# Nanobody mutations at the ThiS interface

The target is the sulfur carrier protein ThiS from Campylobacterales.

Target sequence: MEVVVNGKKMEFPKGSTIEDILNKLQIRDKVMATAVNLEVVKKENWKNFTPQDGDRIEFLQFVGGG

Starting nanobody, numbered sequentially along the chain: QVQLVETGGGLVQPGGSLKLSCAASGSISDFSSMGWYRQAPGKQRELVATMFSRGAIYSEDSVKGRFTISRDNAKNTVYLQMNSLKPEDTAVYYCNAQIYSGGLIAYWGQGTQVTVSS

Predicted structure:
Amino acid sequence: MEVVVNGKKMEFPKGSTIEDILNKLQIRDKVMATAVNLEVVKKENWKNFTPQDGDRIEFLQFVGGG
Amino acid sequence: QVQLVETGGGLVQPGGSLKLSCAASGSISDFSSMGWYRQAPGKQRELVATMFSRGAIYSEDSVKGRFTISRDNAKNTVYLQMNSLKPEDTAVYYCNAQIYSGGLIAYWGQGTQVTVSS
């Protein structure tokens, strides 16, 4: 499955959820919000939301204040 | 390098309205999100509302229905319309842009004070 994450093409196993993707990128605990195409996916739905091939995924991360 | 300049803060009575503006000094076509955070005295900075590059909007539950984020891509400017203001909305409001360029880069404005008091 190929998706576009913050403008960069990436490949994940077919059937990967948002939570699977965040864990694979090792950012699950750093992400405040996720959007797929034009729709925000609530944190409670991350484990149940499976993006489709060609979907555009965006993250909002905390940037540590050092 | 991106510079963010906030305007529109001030003193208003409870129930009042303000519109904040954040102008970016460069192209923001590469940003992942652009939006607003706030910090009240003695509190941590918290997300208020943000808009992702493709237009999806995420906002804090406490401001839903009262605050509206919008953007003018031609002016590289994001706005926060604040209605039905409450004393607990008193804070310094900061513009934030997150840009993905080989890694996540965040830019902050200087902040604008919003005070809600009778």

Nothing here was measured: all structures and changes in affinity are computed predictions.

## CDR1 and CDR2 against the target's strands

Q: The nanobody's Phe52, in CDR2, rests on the target's Ala33, Ala35, Glu58, Phe59 and Leu60. What does Phe52 to Tyr do?

A: Predicted affinity decreases, and the parent sequence stays. The mutant has no reliable pose. This largely nonpolar patch may lack room or a hydrogen-bond partner for the added hydroxyl.

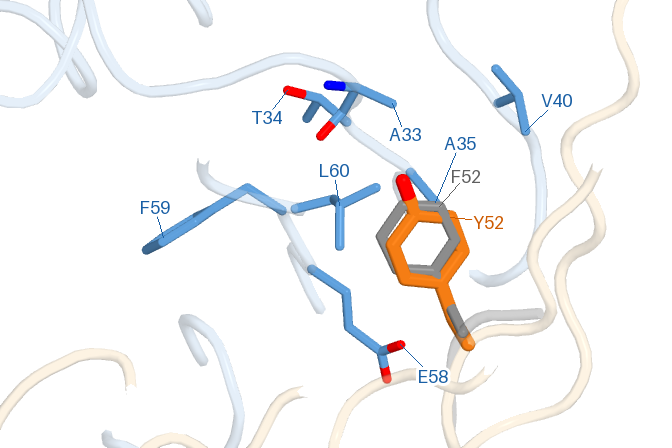
Phe52 to Tyr near the target's Ala33, Ala35 and Leu60, with the old side chain gray, the new one orange and target residues blue. These views use one predicted model apiece and draw its polar contacts as dashes; the text follows the consensus of the predictions, so the two can differ.

Q: Ser33, in CDR1, only grazes the target's Leu60. How does Ser33 to Trp fare?

A: Predicted affinity holds about steady, so the mutation is not kept. Trp33 reaches the target's Asn6 and Leu60, but the pose shifts. Among other changes, the nanobody's Tyr37 gains the target's Phe62, while its Gln98 loses Leu60. Gains and losses may cancel.

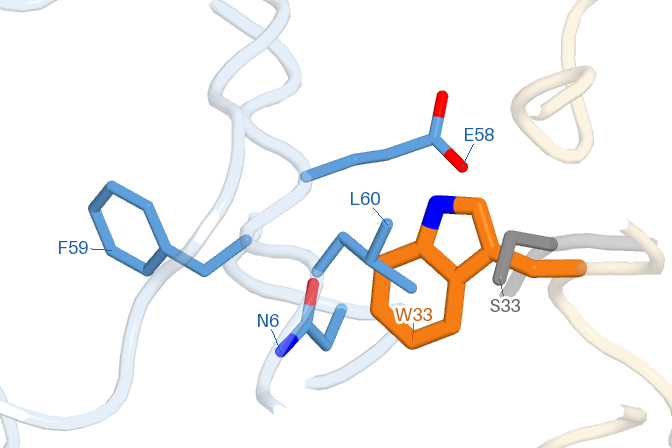
Ser33 to Trp beside the target's Asn6 and Leu60.

Q: Phe52 covers the target's strands, and Ala56, also in CDR2, touches its Leu38. What follows from Phe52 to Lys with Ala56 to Val?

A: The pair decreases predicted affinity and is dropped. No dependable pose emerges. Placing a charge on a nonpolar patch is a plausible cost, though the valine could contribute.

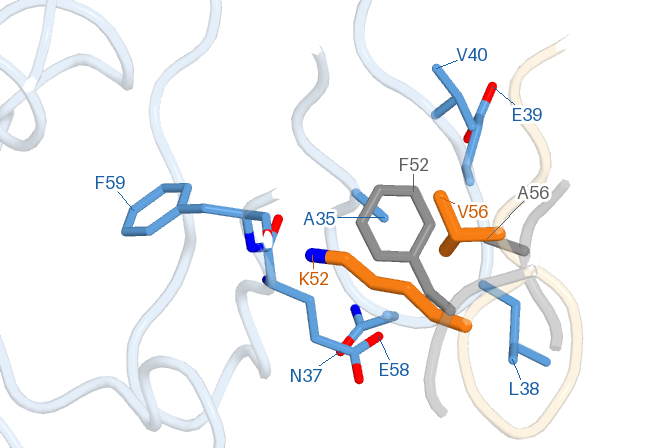
Phe52 to Lys and Ala56 to Val, laid onto the parent's pose near the target's Ala35, Leu38 and Val40.

Q: Ser33 makes only glancing contact with the target's Leu60. What about Ser33 to Ile?

A: Predicted affinity increases greatly, and this mutant becomes the parent sequence. Ile33 packs against Leu60. The hydrogen bond to the target's Phe59 backbone now comes from the nanobody's Tyr100 instead of Ser32, and Phe52 trades Phe59 for the target's Thr34. Isoleucine probably supplies the nonpolar surface that serine lacks, without tryptophan's bulk.

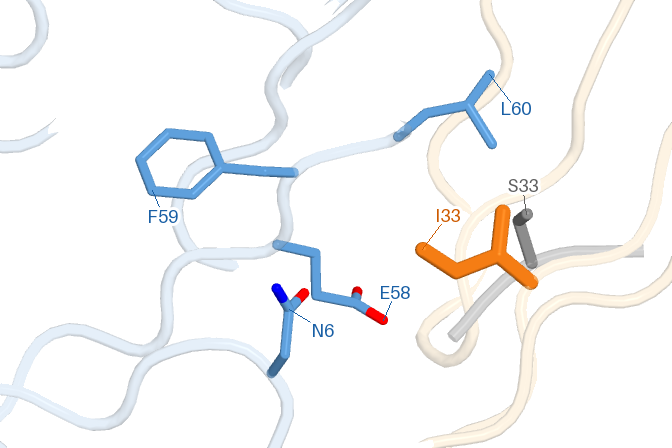
Ser33 to Ile beside the target's Phe59 and Leu60.

## The edges of CDR1 and CDR3

Q: Phe31, in CDR1, brushes the target's Gly7 and Glu58. What is the effect of Phe31 to Lys?

A: There is little change in predicted affinity, and the parent sequence stands. Lys31 only skims Glu58, forming no salt bridge, while the nanobody's Tyr100 gains a hydrogen bond to the target's Gln61. Position 31 seems too peripheral to matter much.

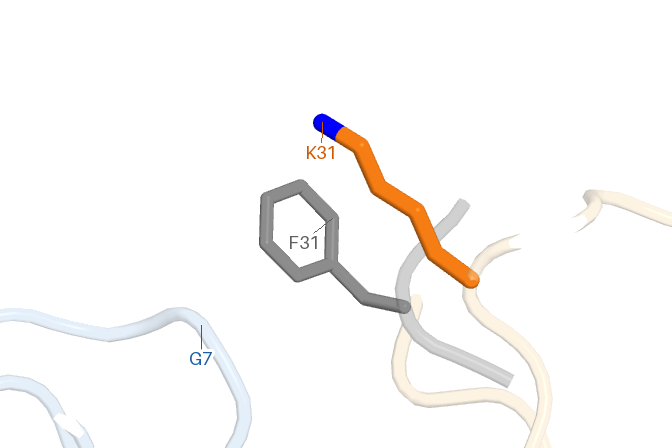
Phe31 to Lys near the target's Gly7.

Q: Ala106, in CDR3, lies against the target's Val63. How does Ala106 to Ser compare?

A: Predicted affinity is essentially unchanged, so the mutant is set aside. Ser106 keeps the Val63 contact, suggesting that either small side chain fits.

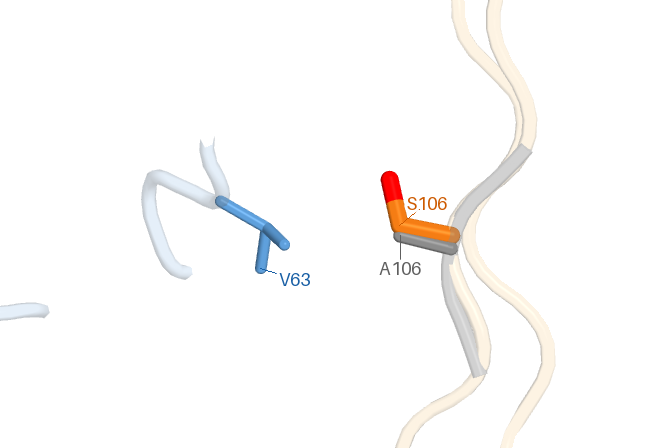
Ala106 to Ser beside the target's Val63.

Q: Phe31 grazes the target's Gly7 and Glu58, Ala106 touches its Val63, and CDR3's Ile99 and Ile105 make no lasting contact. What happens with Phe31 to Leu, Ile99 to Ser, Ile105 to Arg and Ala106 to Ser together?

A: Predicted affinity increases, and all four enter the parent sequence. Ser106 still touches Val63, and the other three have no stable target contact. The framework's Trp108 gains the target's Phe62 and loses its Gly65. Ser106 was neutral alone, so the benefit may involve the others, perhaps through loop shape, but no single mutation can be credited.

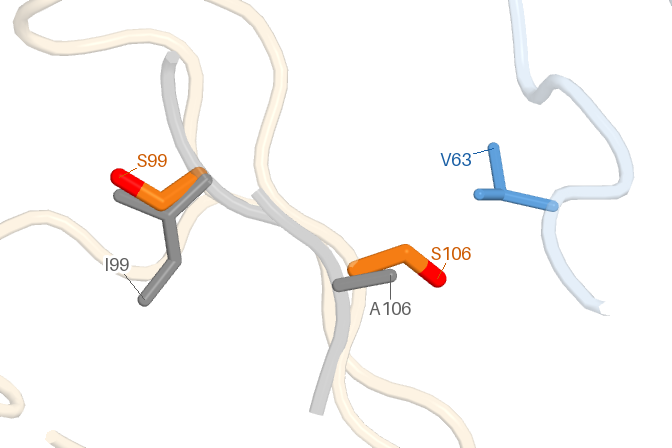
Ala106 to Ser and Ile99 to Ser, with the target's Val63.

## The CDR loops around the target's Glu58 to Gln61

Q: In CDR2, Thr50 touches the target's Leu60 and Ala56 its Leu38. In CDR3, Tyr100 contacts the target's Asn6 and Phe59 backbone, and Leu104 its Gln61. What comes of Thr50 to Arg, Ala56 to Ser, Tyr100 to Val and Leu104 to Val?

A: A large decrease in predicted affinity rules out this mutant. Its pose is too uncertain to show contacts. Arginine may crowd Leu60, and valine cannot make tyrosine's side-chain hydrogen bonds, but the individual effects are unknown.

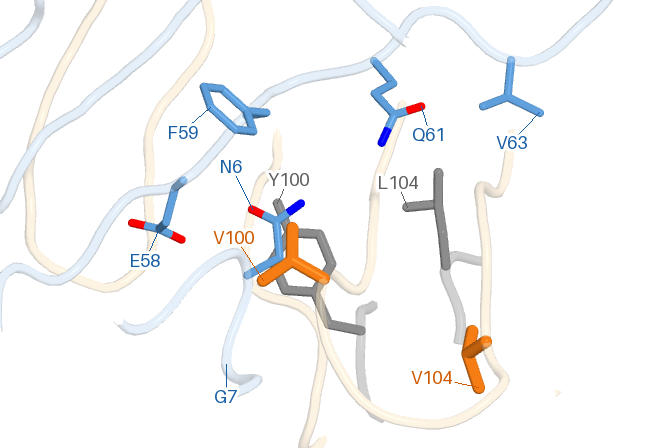
Tyr100 to Val and Leu104 to Val, laid onto the parent's pose near the target's Asn6, Phe59 and Gln61.

Q: Ile33 sits against the target's Leu60. What does Ile33 to Val do?

A: Predicted affinity decreases sharply, so Ile33 stays. Val33 still touches Leu60, and the contacts alone do not explain the loss. Being one carbon shorter, valine may fill the space less snugly.

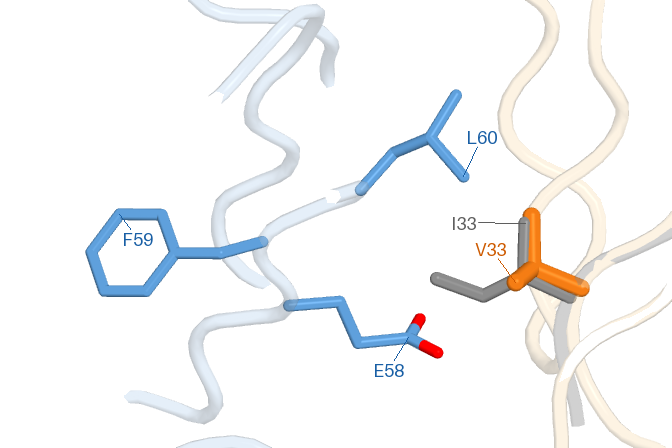
Ile33 to Val beside the target's Leu60.

Q: Ser32, in CDR1, now just brushes the target's Glu58, and Ser101, in CDR3, has no lasting contact. How does Ser32 to Asn with Ser101 to Ala fare?

A: The pair increases predicted affinity and joins the parent sequence. Neither position gains a contact, but the nanobody's Tyr100 now reaches the target's Gly7, and Trp108 regains its Gly65. The effect may be indirect, through loop positioning, and could come from either mutation.

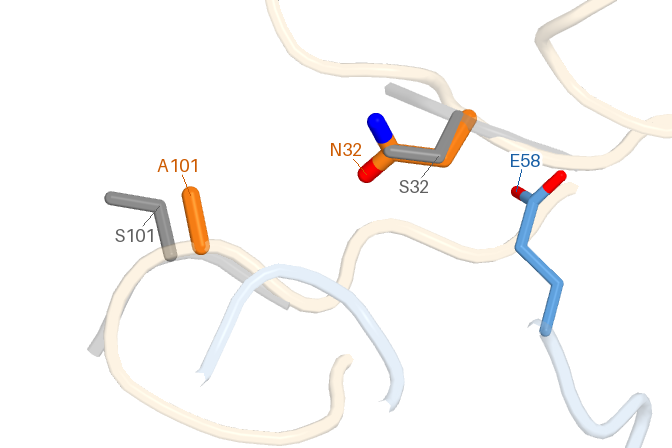
Ser32 to Asn and Ser101 to Ala, with the target's Glu58.

## CDR2 and Tyr100 near the target's Arg56 and Glu58

Q: Arg54, in CDR2, lies against the target's Leu38 and like-charged Arg56. Tyr100 touches the target's Asn6, Gly7 and Glu58, hydrogen bonding to the last. What follows from Arg54 to Tyr with Tyr100 to Arg?

A: Predicted affinity decreases steeply, and neither mutation is kept. Tyr54 contacts Arg56 and Glu58 but not Leu38. Arg100 retains only Asn6, making no salt bridge to Glu58. Losing Tyr100's ring and hydrogen bond is a likely cost, although Tyr54 may share the blame.

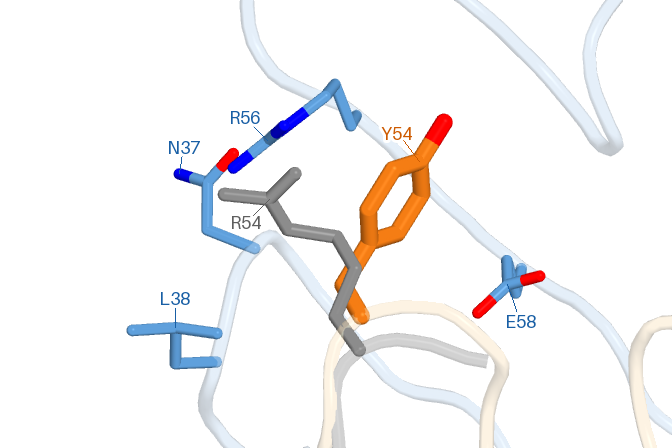
Arg54 to Tyr near the target's Leu38, Arg56 and Glu58.

Q: Arg54 touches the target's Leu38 and Arg56, while Tyr58, in CDR2, covers its Ala33 and Val40. What about Arg54 to Tyr with Tyr58 to Arg?

A: This mutant shows a large decrease in predicted affinity and is discarded. Tyr54 again swaps Leu38 for Glu58. Arg58 keeps Ala33 and hydrogen bonds to the target's Met32 backbone, but loses Val40. The framework's Tyr37 and Leu47 also lose the target's Phe62 and Leu60, respectively. Poorer nonpolar packing may be responsible, though neither mutation is tested alone.

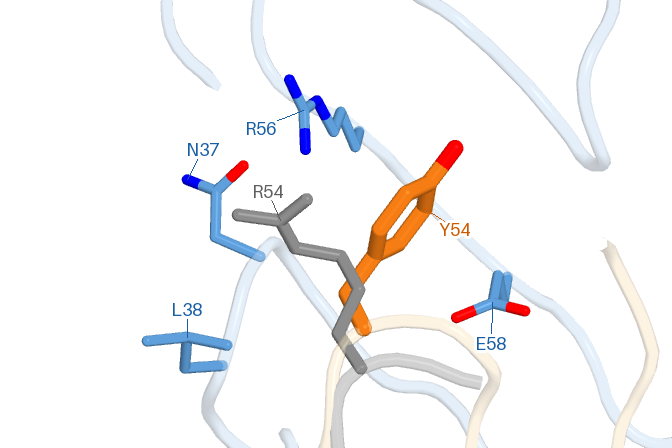
Arg54 to Tyr among the target's Asn37, Leu38, Arg56 and Glu58.

Q: Ile33 touches the target's Leu60, Phe52 spans its Ala33 to Ala35, Val40, Glu58 and Leu60, Tyr58 covers its Ala33 and Val40, and Tyr100 meets its Asn6, Gly7 and Glu58. What happens with Ile33 to Val, Phe52 to Met, Tyr58 to Phe and Tyr100 to Ser?

A: Predicted affinity decreases greatly, leaving the parent sequence in place. The mutant cannot be positioned reliably. Val33 was very costly alone in an earlier parent, so this says little about the other three mutations.

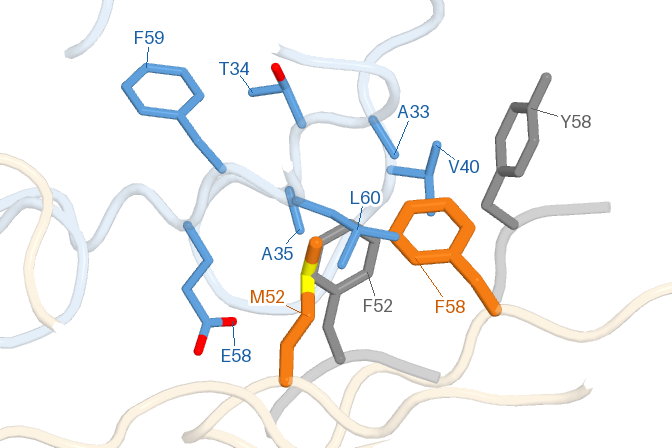
Phe52 to Met and Tyr58 to Phe near the target's Ala33, Val40 and Leu60.

Q: The rings of Phe52 and Tyr58 both lie on the target's Ala33 and Val40. What is the effect of Phe52 to Glu with Tyr58 to Thr?

A: The decrease in predicted affinity is large, and the pair is dropped. No trustworthy pose is found. Removing both rings probably uncovers the nonpolar patch, and the new glutamate may be repelled by the target's Glu58.

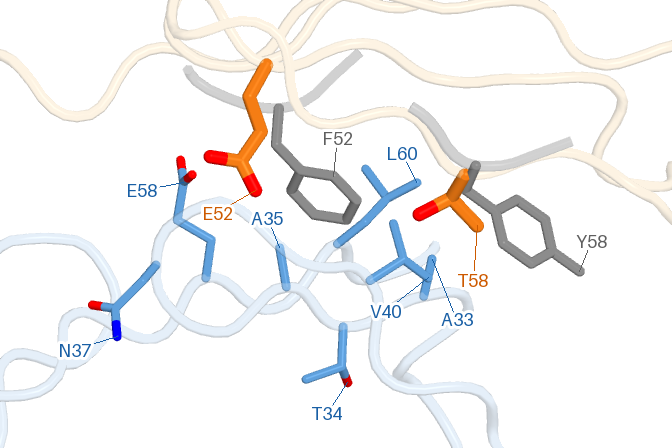
Phe52 to Glu and Tyr58 to Thr, laid onto the parent's pose near the target's Ala33, Val40 and Glu58.

Q: Ser53, in CDR2, hydrogen bonds to the target's Glu58 through both backbone and side chain. How does Ser53 to Ile compare?

A: Predicted affinity decreases sharply, so Ser53 remains. Ile53 keeps only the backbone bond. The nanobody's Tyr100 also loses Gly7 and Glu58, bonding to the target's Phe59 backbone instead. The carboxylate of Glu58 is probably left short of partners.

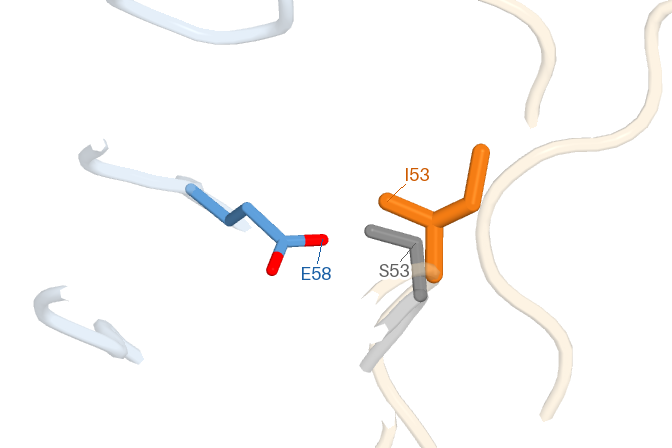
Ser53 to Ile beside the target's Glu58.

Q: Arg54 lies by the target's Leu38 and Arg56, and Ala101 has no stable contact. What comes of Arg54 to Leu with Ala101 to Thr?

A: Predicted affinity hardly moves, and the parent sequence is retained. Leu54 touches the target's Asn37 and Arg56, while Thr101 makes no lasting contact. Removing the like-charge pairing brings no net gain, suggesting that the repulsion is mild or offset by packing.

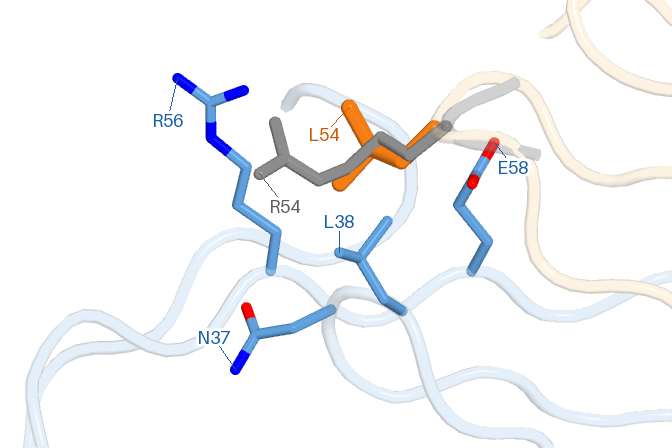
Arg54 to Leu near the target's Asn37, Leu38 and Arg56.

Q: Tyr100 rests on the target's Asn6, Gly7 and Glu58 and hydrogen bonds to Glu58. What does Tyr100 to Glu do?

A: It greatly decreases predicted affinity and is not kept. Glu100 still touches Asn6 and Glu58 but loses Gly7 and the hydrogen bond. Charge repulsion from Glu58 probably adds to the loss of the ring.

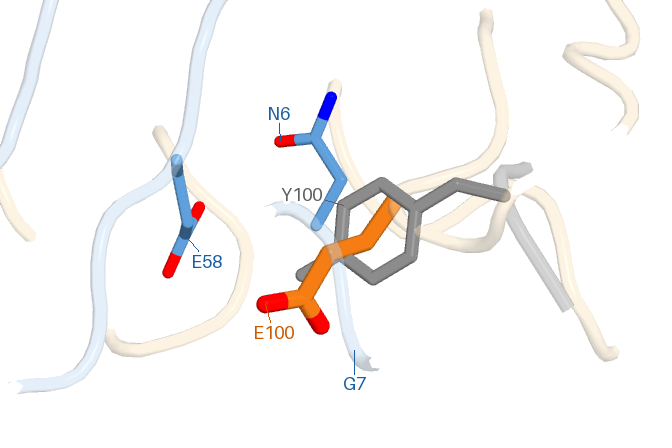
Tyr100 to Glu near the target's Asn6, Gly7 and Glu58.

## The whole interface

The best design carries Leu31, Asn32, Ile33, Ser99, Ala101, Arg105 and Ser106. Its predicted affinity is far above the starting nanobody's, and its interface is modelled with confidence.

Final sequence: QVQLVETGGGLVQPGGSLKLSCAASGSISDLNIMGWYRQAPGKQRELVATMFSRGAIYSEDSVKGRFTISRDNAKNTVYLQMNSLKPEDTAVYYCNAQSYAGGLRSYWGQGTQVTVSS

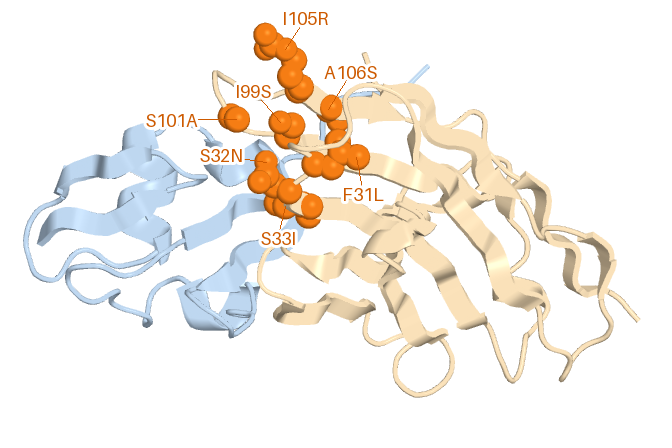
The final complex, with the target pale blue, the nanobody pale orange and side chains that differ from the start as orange spheres.

The predictions favor close nonpolar packing on the target's strands. On the nanobody, that means isoleucine at 33 against the target's Leu60, phenylalanine at 52 over its Ala33 to Ala35, and probably tyrosine at 58 over its Val40. Thr50, Leu47 and Gln98 complete the cover of Leu60, while Ser106 and Trp108 meet the target's Phe62 to Gly65 loop.

The target's Glu58 appears to suit neutral hydrogen-bond donors, supplied by the nanobody's Ser53 and Tyr100. Nanobody positions 31, 101 and 106 tolerate some variation, and 54 accepts arginine or leucine.

The predictions argue against valine at 33, tyrosine at 52, isoleucine at 53 and glutamate at 100. Charged residues at 50, 52 or 58, tyrosine at 54 and arginine at 100 also look unfavorable, though these were tried only in combinations.